Researcher: The starting design is a 64-residue minibinder against a phage tail assembly chaperone-like domain-containing protein from unclassified Candidatus Pelagibacter.

Target: MTIKLKLNKDNILLEFMQSETGYWDDLKDGEKVVTDNSMITVNLADSIGYYYDEVKKTLIKTNELKFTKVRNKRNTLLTNSDYTQLADSTYPSTQDAWKTYRQQLRDITKGVTDPDTIVFPEEPK

Starting binder: MSDSDTTVIRAENKRVSLYSSKPISDKFIKDVWERLMAEDSESTLEILKLAEENGVDIRFRPDD

This is the structural model for those sequences.
């Protein structure tokens, strides 16, 4: 069993394959391939976008990826609350409470250095 | 070089290409697809083991 990892210049996992003879013929500048059979661990496909630590032979979820997931959730919550900003819409609480909630969402990553500390606000009730 | 990717399976944010010098069975394709659709953290390892047992080379790609 042969596991090959395609990494970018920053050692971020772009894709992987299980093949002895397979190869990528379209590597971009700075991309490289590492063979690492210890990567036959669980969650390898869910680790695309993780940082590959060549010394420890492990994949680490980067803060940049965590921030992207937070921003995607924020965007979904903003979209789902757009209706509360319409004049004729029906919704719980007050429009000012929803404006405050939506502003908290817009600021969700502001000044944050550790994305694991982020707590999403509760919807107005 | 995708040697004419013989089978492509898509599920969620994953895309899997299967390569074999012999016909790939419908059962194997279904087994891979079911594991791709599972929300189980062990699904990738099971797919890799299935592919090795069946002599199938497998490439995992991200969603575009």

How does it sit?

Modeller: All structures and binding effects here are computed, not measured. The binder's third strand pairs with a target strand, Ile58 and Phe60 making backbone hydrogen bonds with target Gln18 and Phe16. Its second helix lies alongside, with Leu45, Leu48 and Glu52 against target Ile40, Gln18 and Met1.

Researcher: Take F60K+R61H. Binder Phe60 rests against target Phe16 and Ala45, and Arg61 against Glu15. True or false: this variant is predicted to favor binding.

Modeller: False; it is predicted to disfavor binding. No reliable placement emerges. Putting charged lysine in a hydrophobic spot is a plausible cause, but the two changes cannot be separated.

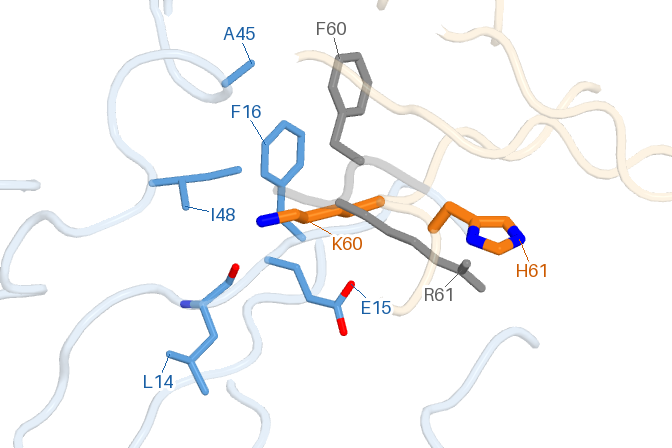
F60K+R61H overlaid on the earlier pose near target Glu15, Phe16 and Ala45, with old side chains gray, new ones orange and target residues blue. Each close-up shows one of several predicted models, with close polar atoms joined by dashes; the description keeps to bonds found in a majority of the models.

Researcher: Binder Ser4, in a loop, has no lasting target contact. Is S4N a predicted improvement?

Modeller: No, a step backward. The binding pose becomes uncertain, which the contacts do not explain.

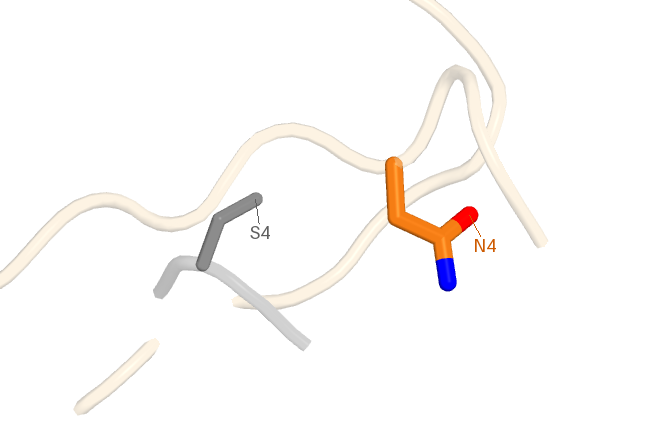
S4N overlaid on the earlier pose, with no target residue close enough to draw.

Researcher: Binder Ile58 lies against target Gln18 as well as pairing with its backbone. Is I58F neutral in the predictions?

Modeller: No, detrimental, and the binder has no dependable pose. Isoleucine's branched side chain suits a strand, and a ring may fit this space less well.

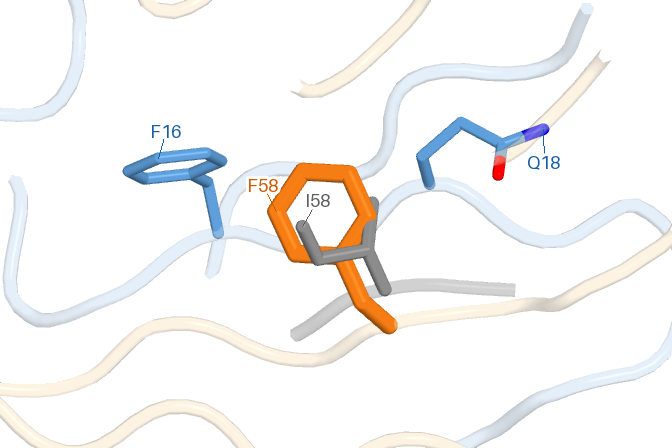
I58F beside target Phe16 and Gln18.

Researcher: Binder Arg59, on the same strand, forms a salt bridge with target Glu15 and touches Met17. Does R59L bring stronger predicted binding?

Modeller: Yes, much stronger. Leu59 nestles against target Met17 and Trp24, while binder Arg61 takes over the bridge to Glu15. A compact hydrophobic side chain probably suits that methionine and aromatic ring better than a charged one. This variant becomes the baseline.

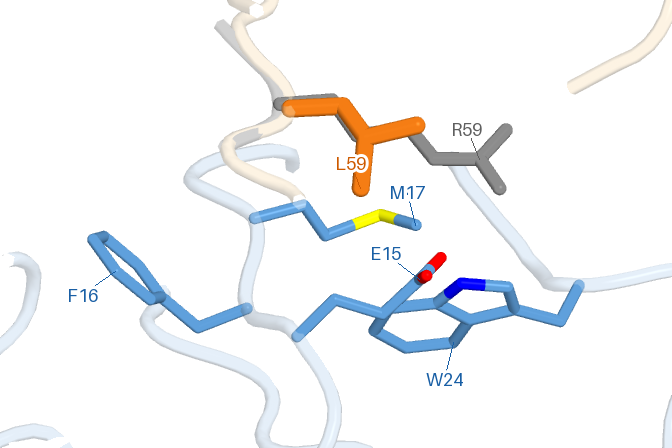
R59L among target Glu15, Phe16, Met17 and Trp24.

Researcher: A51P+I58A alters binder Ala51, a second-helix residue that grazes target Gln18, and Ile58, which pairs with it. Is the prediction better, worse or a tie?

Modeller: Worse by far, with no trustworthy pose. Proline can break a helix and alanine removes bulk from the strand, so either could be responsible.

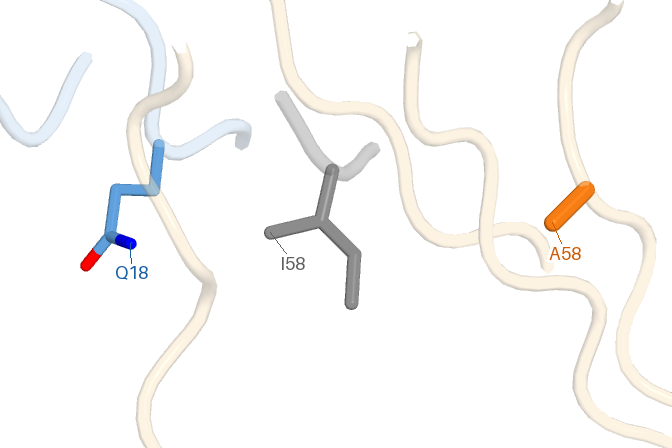
I58A overlaid on the earlier pose beside target Gln18.

Researcher: Binder Pro62, just past the pairing strand, touches target Ile48. True or false: P62Y would favor binding in the model.

Modeller: False; it would strongly disfavor it. Tyr62 reaches target Ala45 as well as Ile48, and binder Arg61 bridges to Asp26. But binder Lys14 loses its contact with Ala45 and its salt bridge to Asp46. Proline's compact, rigid ring may hold this loop in a useful shape.

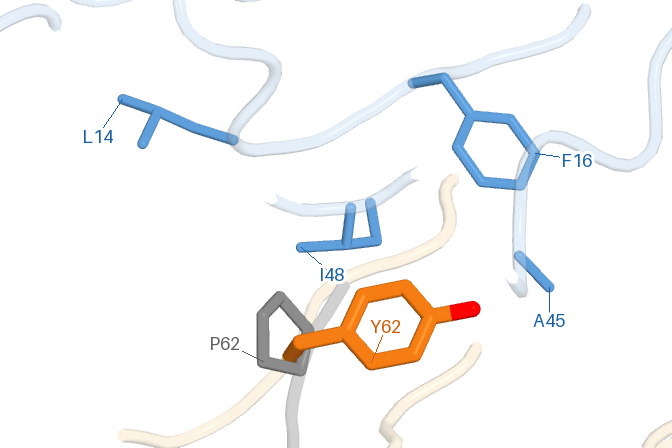
P62Y near target Leu14, Phe16, Ala45 and Ile48.

Researcher: Binder Asn13, in the first strand, makes no steady target contact. Is N13L expected to improve on the baseline?

Modeller: Yes, it is an improvement, and it is carried forward. Leu13 also stays off the target, but contacts shift elsewhere. Binder Ser2 pairs with the backbone of target Tyr23, and Arg15 rests on Ala45 and hydrogen-bonds to its backbone. Binder Lys14 releases Ala45 and Asp46, and Thr44 loses a hydrogen bond to Asn43. The effect seems indirect, perhaps through the binder's own fold.

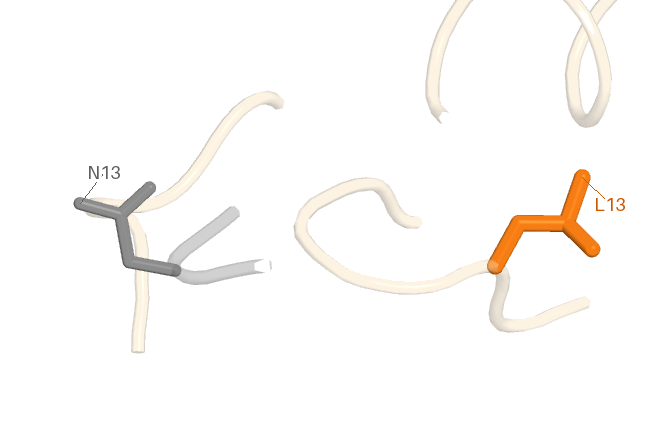
N13L with the old binder overlaid on the new pose and no target residue close enough to draw.

Researcher: Binder Arg61 now only brushes target Glu15 and Ile48. Is R61L neutral for predicted binding?

Modeller: No, it is highly detrimental, and the model cannot settle on a pose. Such light contacts do not account for that, though a positive charge may help near the target's acidic Glu15.

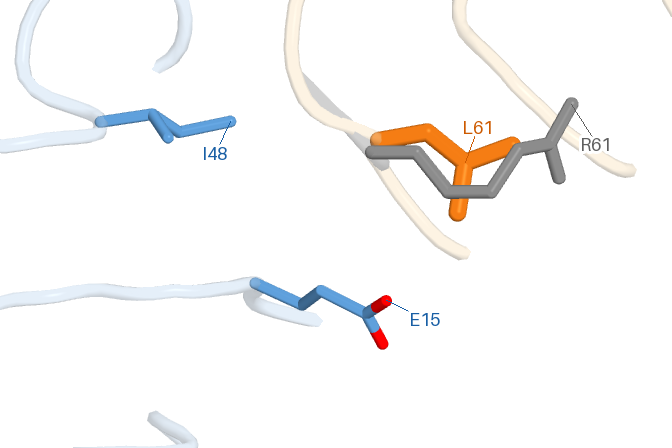
R61L near target Glu15 and Ile48.

Researcher: In this baseline, binder Ile58 holds target Gln18 through the backbone. Does I58Y strengthen computed binding?

Modeller: No, it weakens sharply. Tyr58 keeps the pairing and touches target Phe16, Met17 and Gln18, while the second helix picks up Asn43, Phe16 and Ile40. However, binder Arg15 loses Ala45 and Leu45 loses Val42. As with phenylalanine, the ring may be too bulky, shifting the binder despite the added contacts.

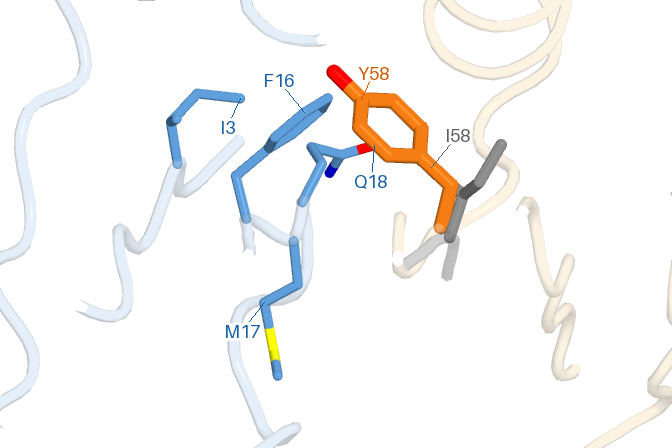
I58Y among target Ile3, Phe16, Met17 and Gln18.

Researcher: Binder Leu48, on the second helix, leans on target Gln18 and hydrogen-bonds to it through its own backbone. How does the model rate L48Y: better, worse or tie?

Modeller: Much worse, with no convincing pose. The space between helix and target may be shaped for leucine and accommodate tyrosine poorly.

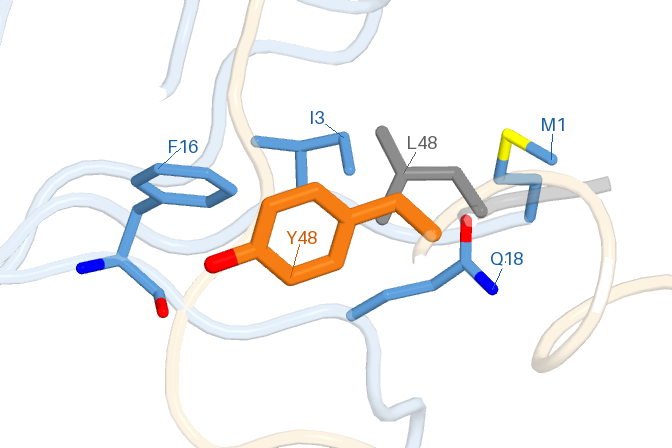
L48Y overlaid on the earlier pose near target Met1, Ile3, Phe16 and Gln18.

Researcher: Binder Arg15 sits in a loop, touching target Ala45 and bonding to its backbone. True or false: R15W should favor binding.

Modeller: False; predicted binding falls steeply. Trp15 finds no steady contact, and binder Leu45 loses target Val42. New contacts with target Asn43, Gln18 and Glu15 do not compensate. Arginine's flexible reach and hydrogen-bond donors probably serve this spot better than a rigid ring.

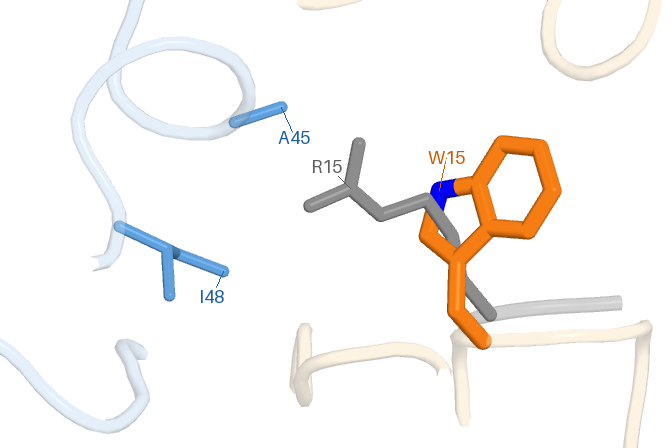
R15W near target Ala45 and Ile48.

Researcher: F60E changes only binder Phe60, the strand residue against target Phe16 and Ala45. Is that a predicted improvement?

Modeller: No, a large step backward, leaving the placement unresolved. Together with the earlier lysine variant, it suggests that this hydrophobic patch wants a nonpolar partner and tolerates charge poorly.

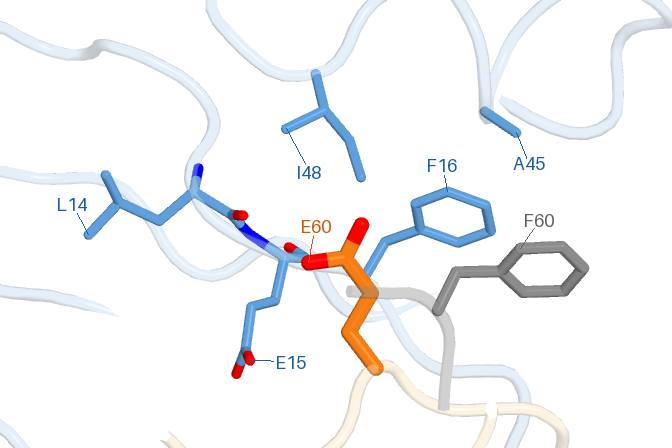
F60E overlaid on the earlier pose near target Leu14, Phe16, Ala45 and Ile48.

Researcher: E42K+L48I alters the binder's second helix, where Glu42 skims target Val42 and Leu48 meets Gln18. Is the pair neutral in the model?

Modeller: No, very detrimental, and no pose is well supported. Isoleucine branches nearer the backbone and suits helices less than leucine, but the charge reversal could equally be the cause.

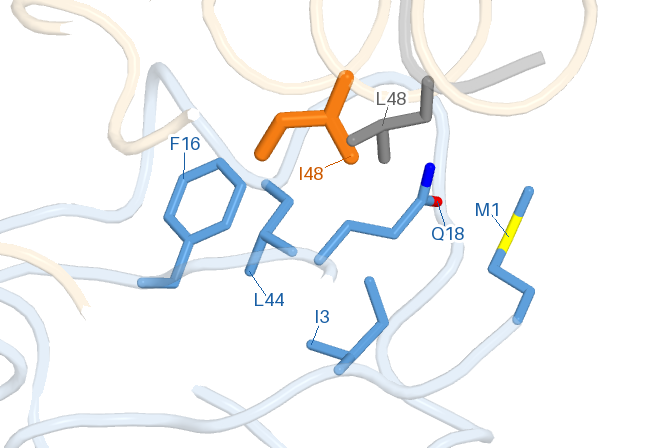
L48I overlaid on the earlier pose near target Phe16, Gln18 and Leu44.

Researcher: Binder Pro62 still rests on target Ile48. Does P62M yield stronger predicted binding?

Modeller: No, far weaker. Met62 keeps Ile48, and contacts appear with target Asn43, Gln18 and Glu15, but binder Arg15 no longer rests on Ala45, nor Leu45 on Val42. Both a ring and a flexible chain fare badly here, which points to proline's backbone constraint.

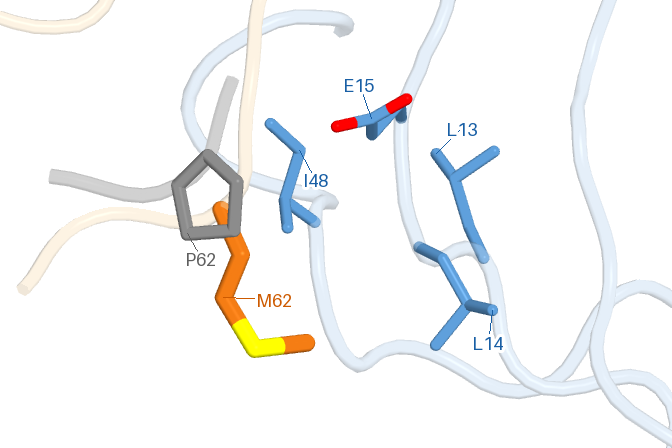
P62M near target Leu13, Leu14, Glu15 and Ile48.

Researcher: A11Y+F28L changes binder Ala11 in the first strand and Phe28 in the first helix, neither in steady contact with the target. Predicted better, worse or tie?

Modeller: Better, and both join the baseline. Neither new residue engages the target, so contacts do not explain the gain. Packing within the binder might, but neither change can be credited alone.

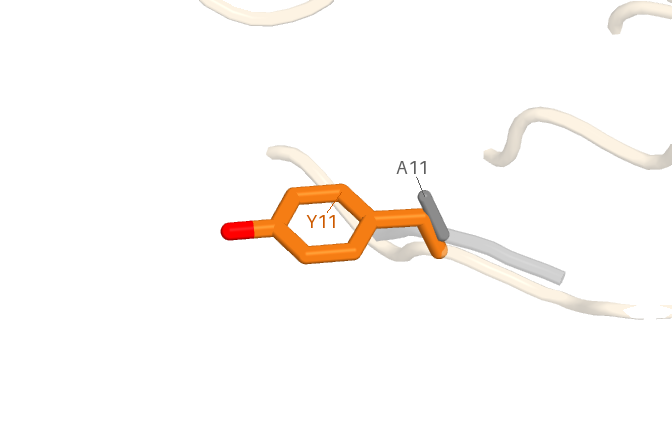
A11Y, with no target residue close enough to draw.

Researcher: Binder Ser2 pairs with target Tyr23, lies against it and Asp25, and hydrogen-bonds to Asp25. True or false: S2N is expected to favor binding.

Modeller: False; predicted binding is about the same, so serine stays. Asn2 preserves the pairing and the Asp25 hydrogen bond, suggesting either small polar residue serves. Binder Asp3 loses a hydrogen bond to target Thr21, while Glu52 gains one to the backbone of target Met1.

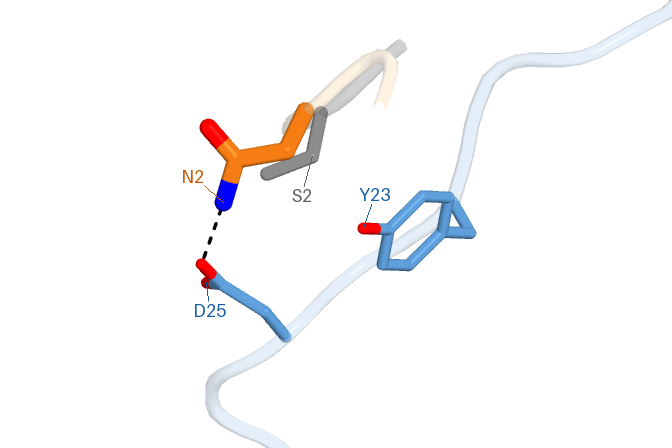
S2N beside target Tyr23 and Asp25.

Researcher: The binder's own Met1 touches target Met17. Is M1Q a computed improvement?

Modeller: No, it is on par and is not kept. Gln1 only grazes target Met17, Tyr23, Trp24 and Asp26, and binder Ser2 loses its hold on Tyr23 and its hydrogen bond to Asp25. That costs little, so the tip of the chain probably contributes modestly.

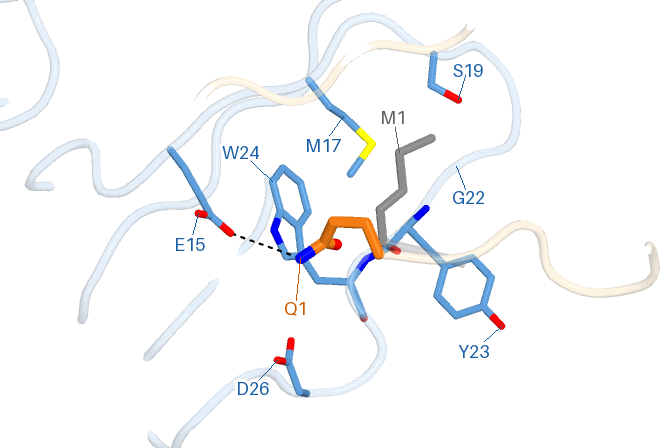
M1Q near target Met17, Tyr23, Trp24 and Asp26.

Researcher: Binder Glu52, on the second helix, contacts target Met1. Is E52D neutral in the prediction?

Modeller: Yes, essentially neutral, and glutamate stays. Asp52 still reaches target Met1, so the shorter acid seems sufficient.

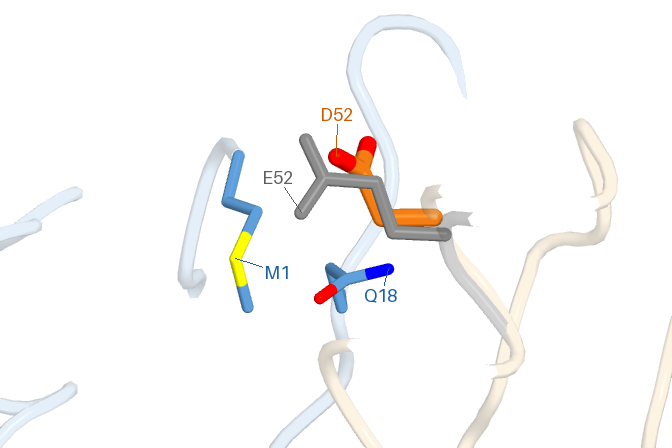
E52D near target Met1 and Gln18.

Researcher: Which design comes out best overall?

Modeller: The one carrying A11Y+N13L+F28L+R59L. It is predicted to bind far better than the start, with a confidently modelled interface.

Final binder: MSDSDTTVIRYELKRVSLYSSKPISDKLIKDVWERLMAEDSESTLEILKLAEENGVDILFRPDD

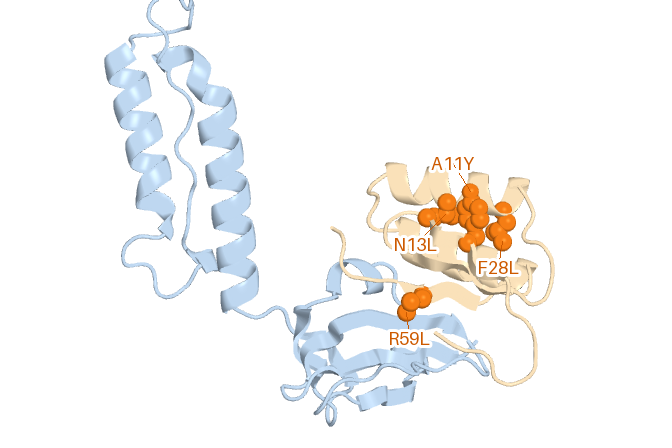
The final complex, with the target pale blue, the binder pale orange and side chains that differ from the start as orange spheres.

Researcher: So what does this target want from a binder?

Modeller: The predictions favor a strand paired with target Phe16 and Gln18. Along it, they favor branched isoleucine at binder position 58, leucine at 59 against target Met17 and Trp24, and phenylalanine at 60 against Phe16 and Ala45, followed by Arg61 and a rigid Pro62. Binder Leu48 against target Gln18 and Arg15 reaching the backbone of Ala45 support that core.

Binder positions 1, 2 and 52 tolerate the polar replacements tried. Away from the interface, the predictions prefer Ser4, Leu13, and Tyr11 together with Leu28. They argue against charge at 60, leucine at 61, replacing Pro62, and aromatic rings at 15, 48 or 58, even when a ring adds contacts.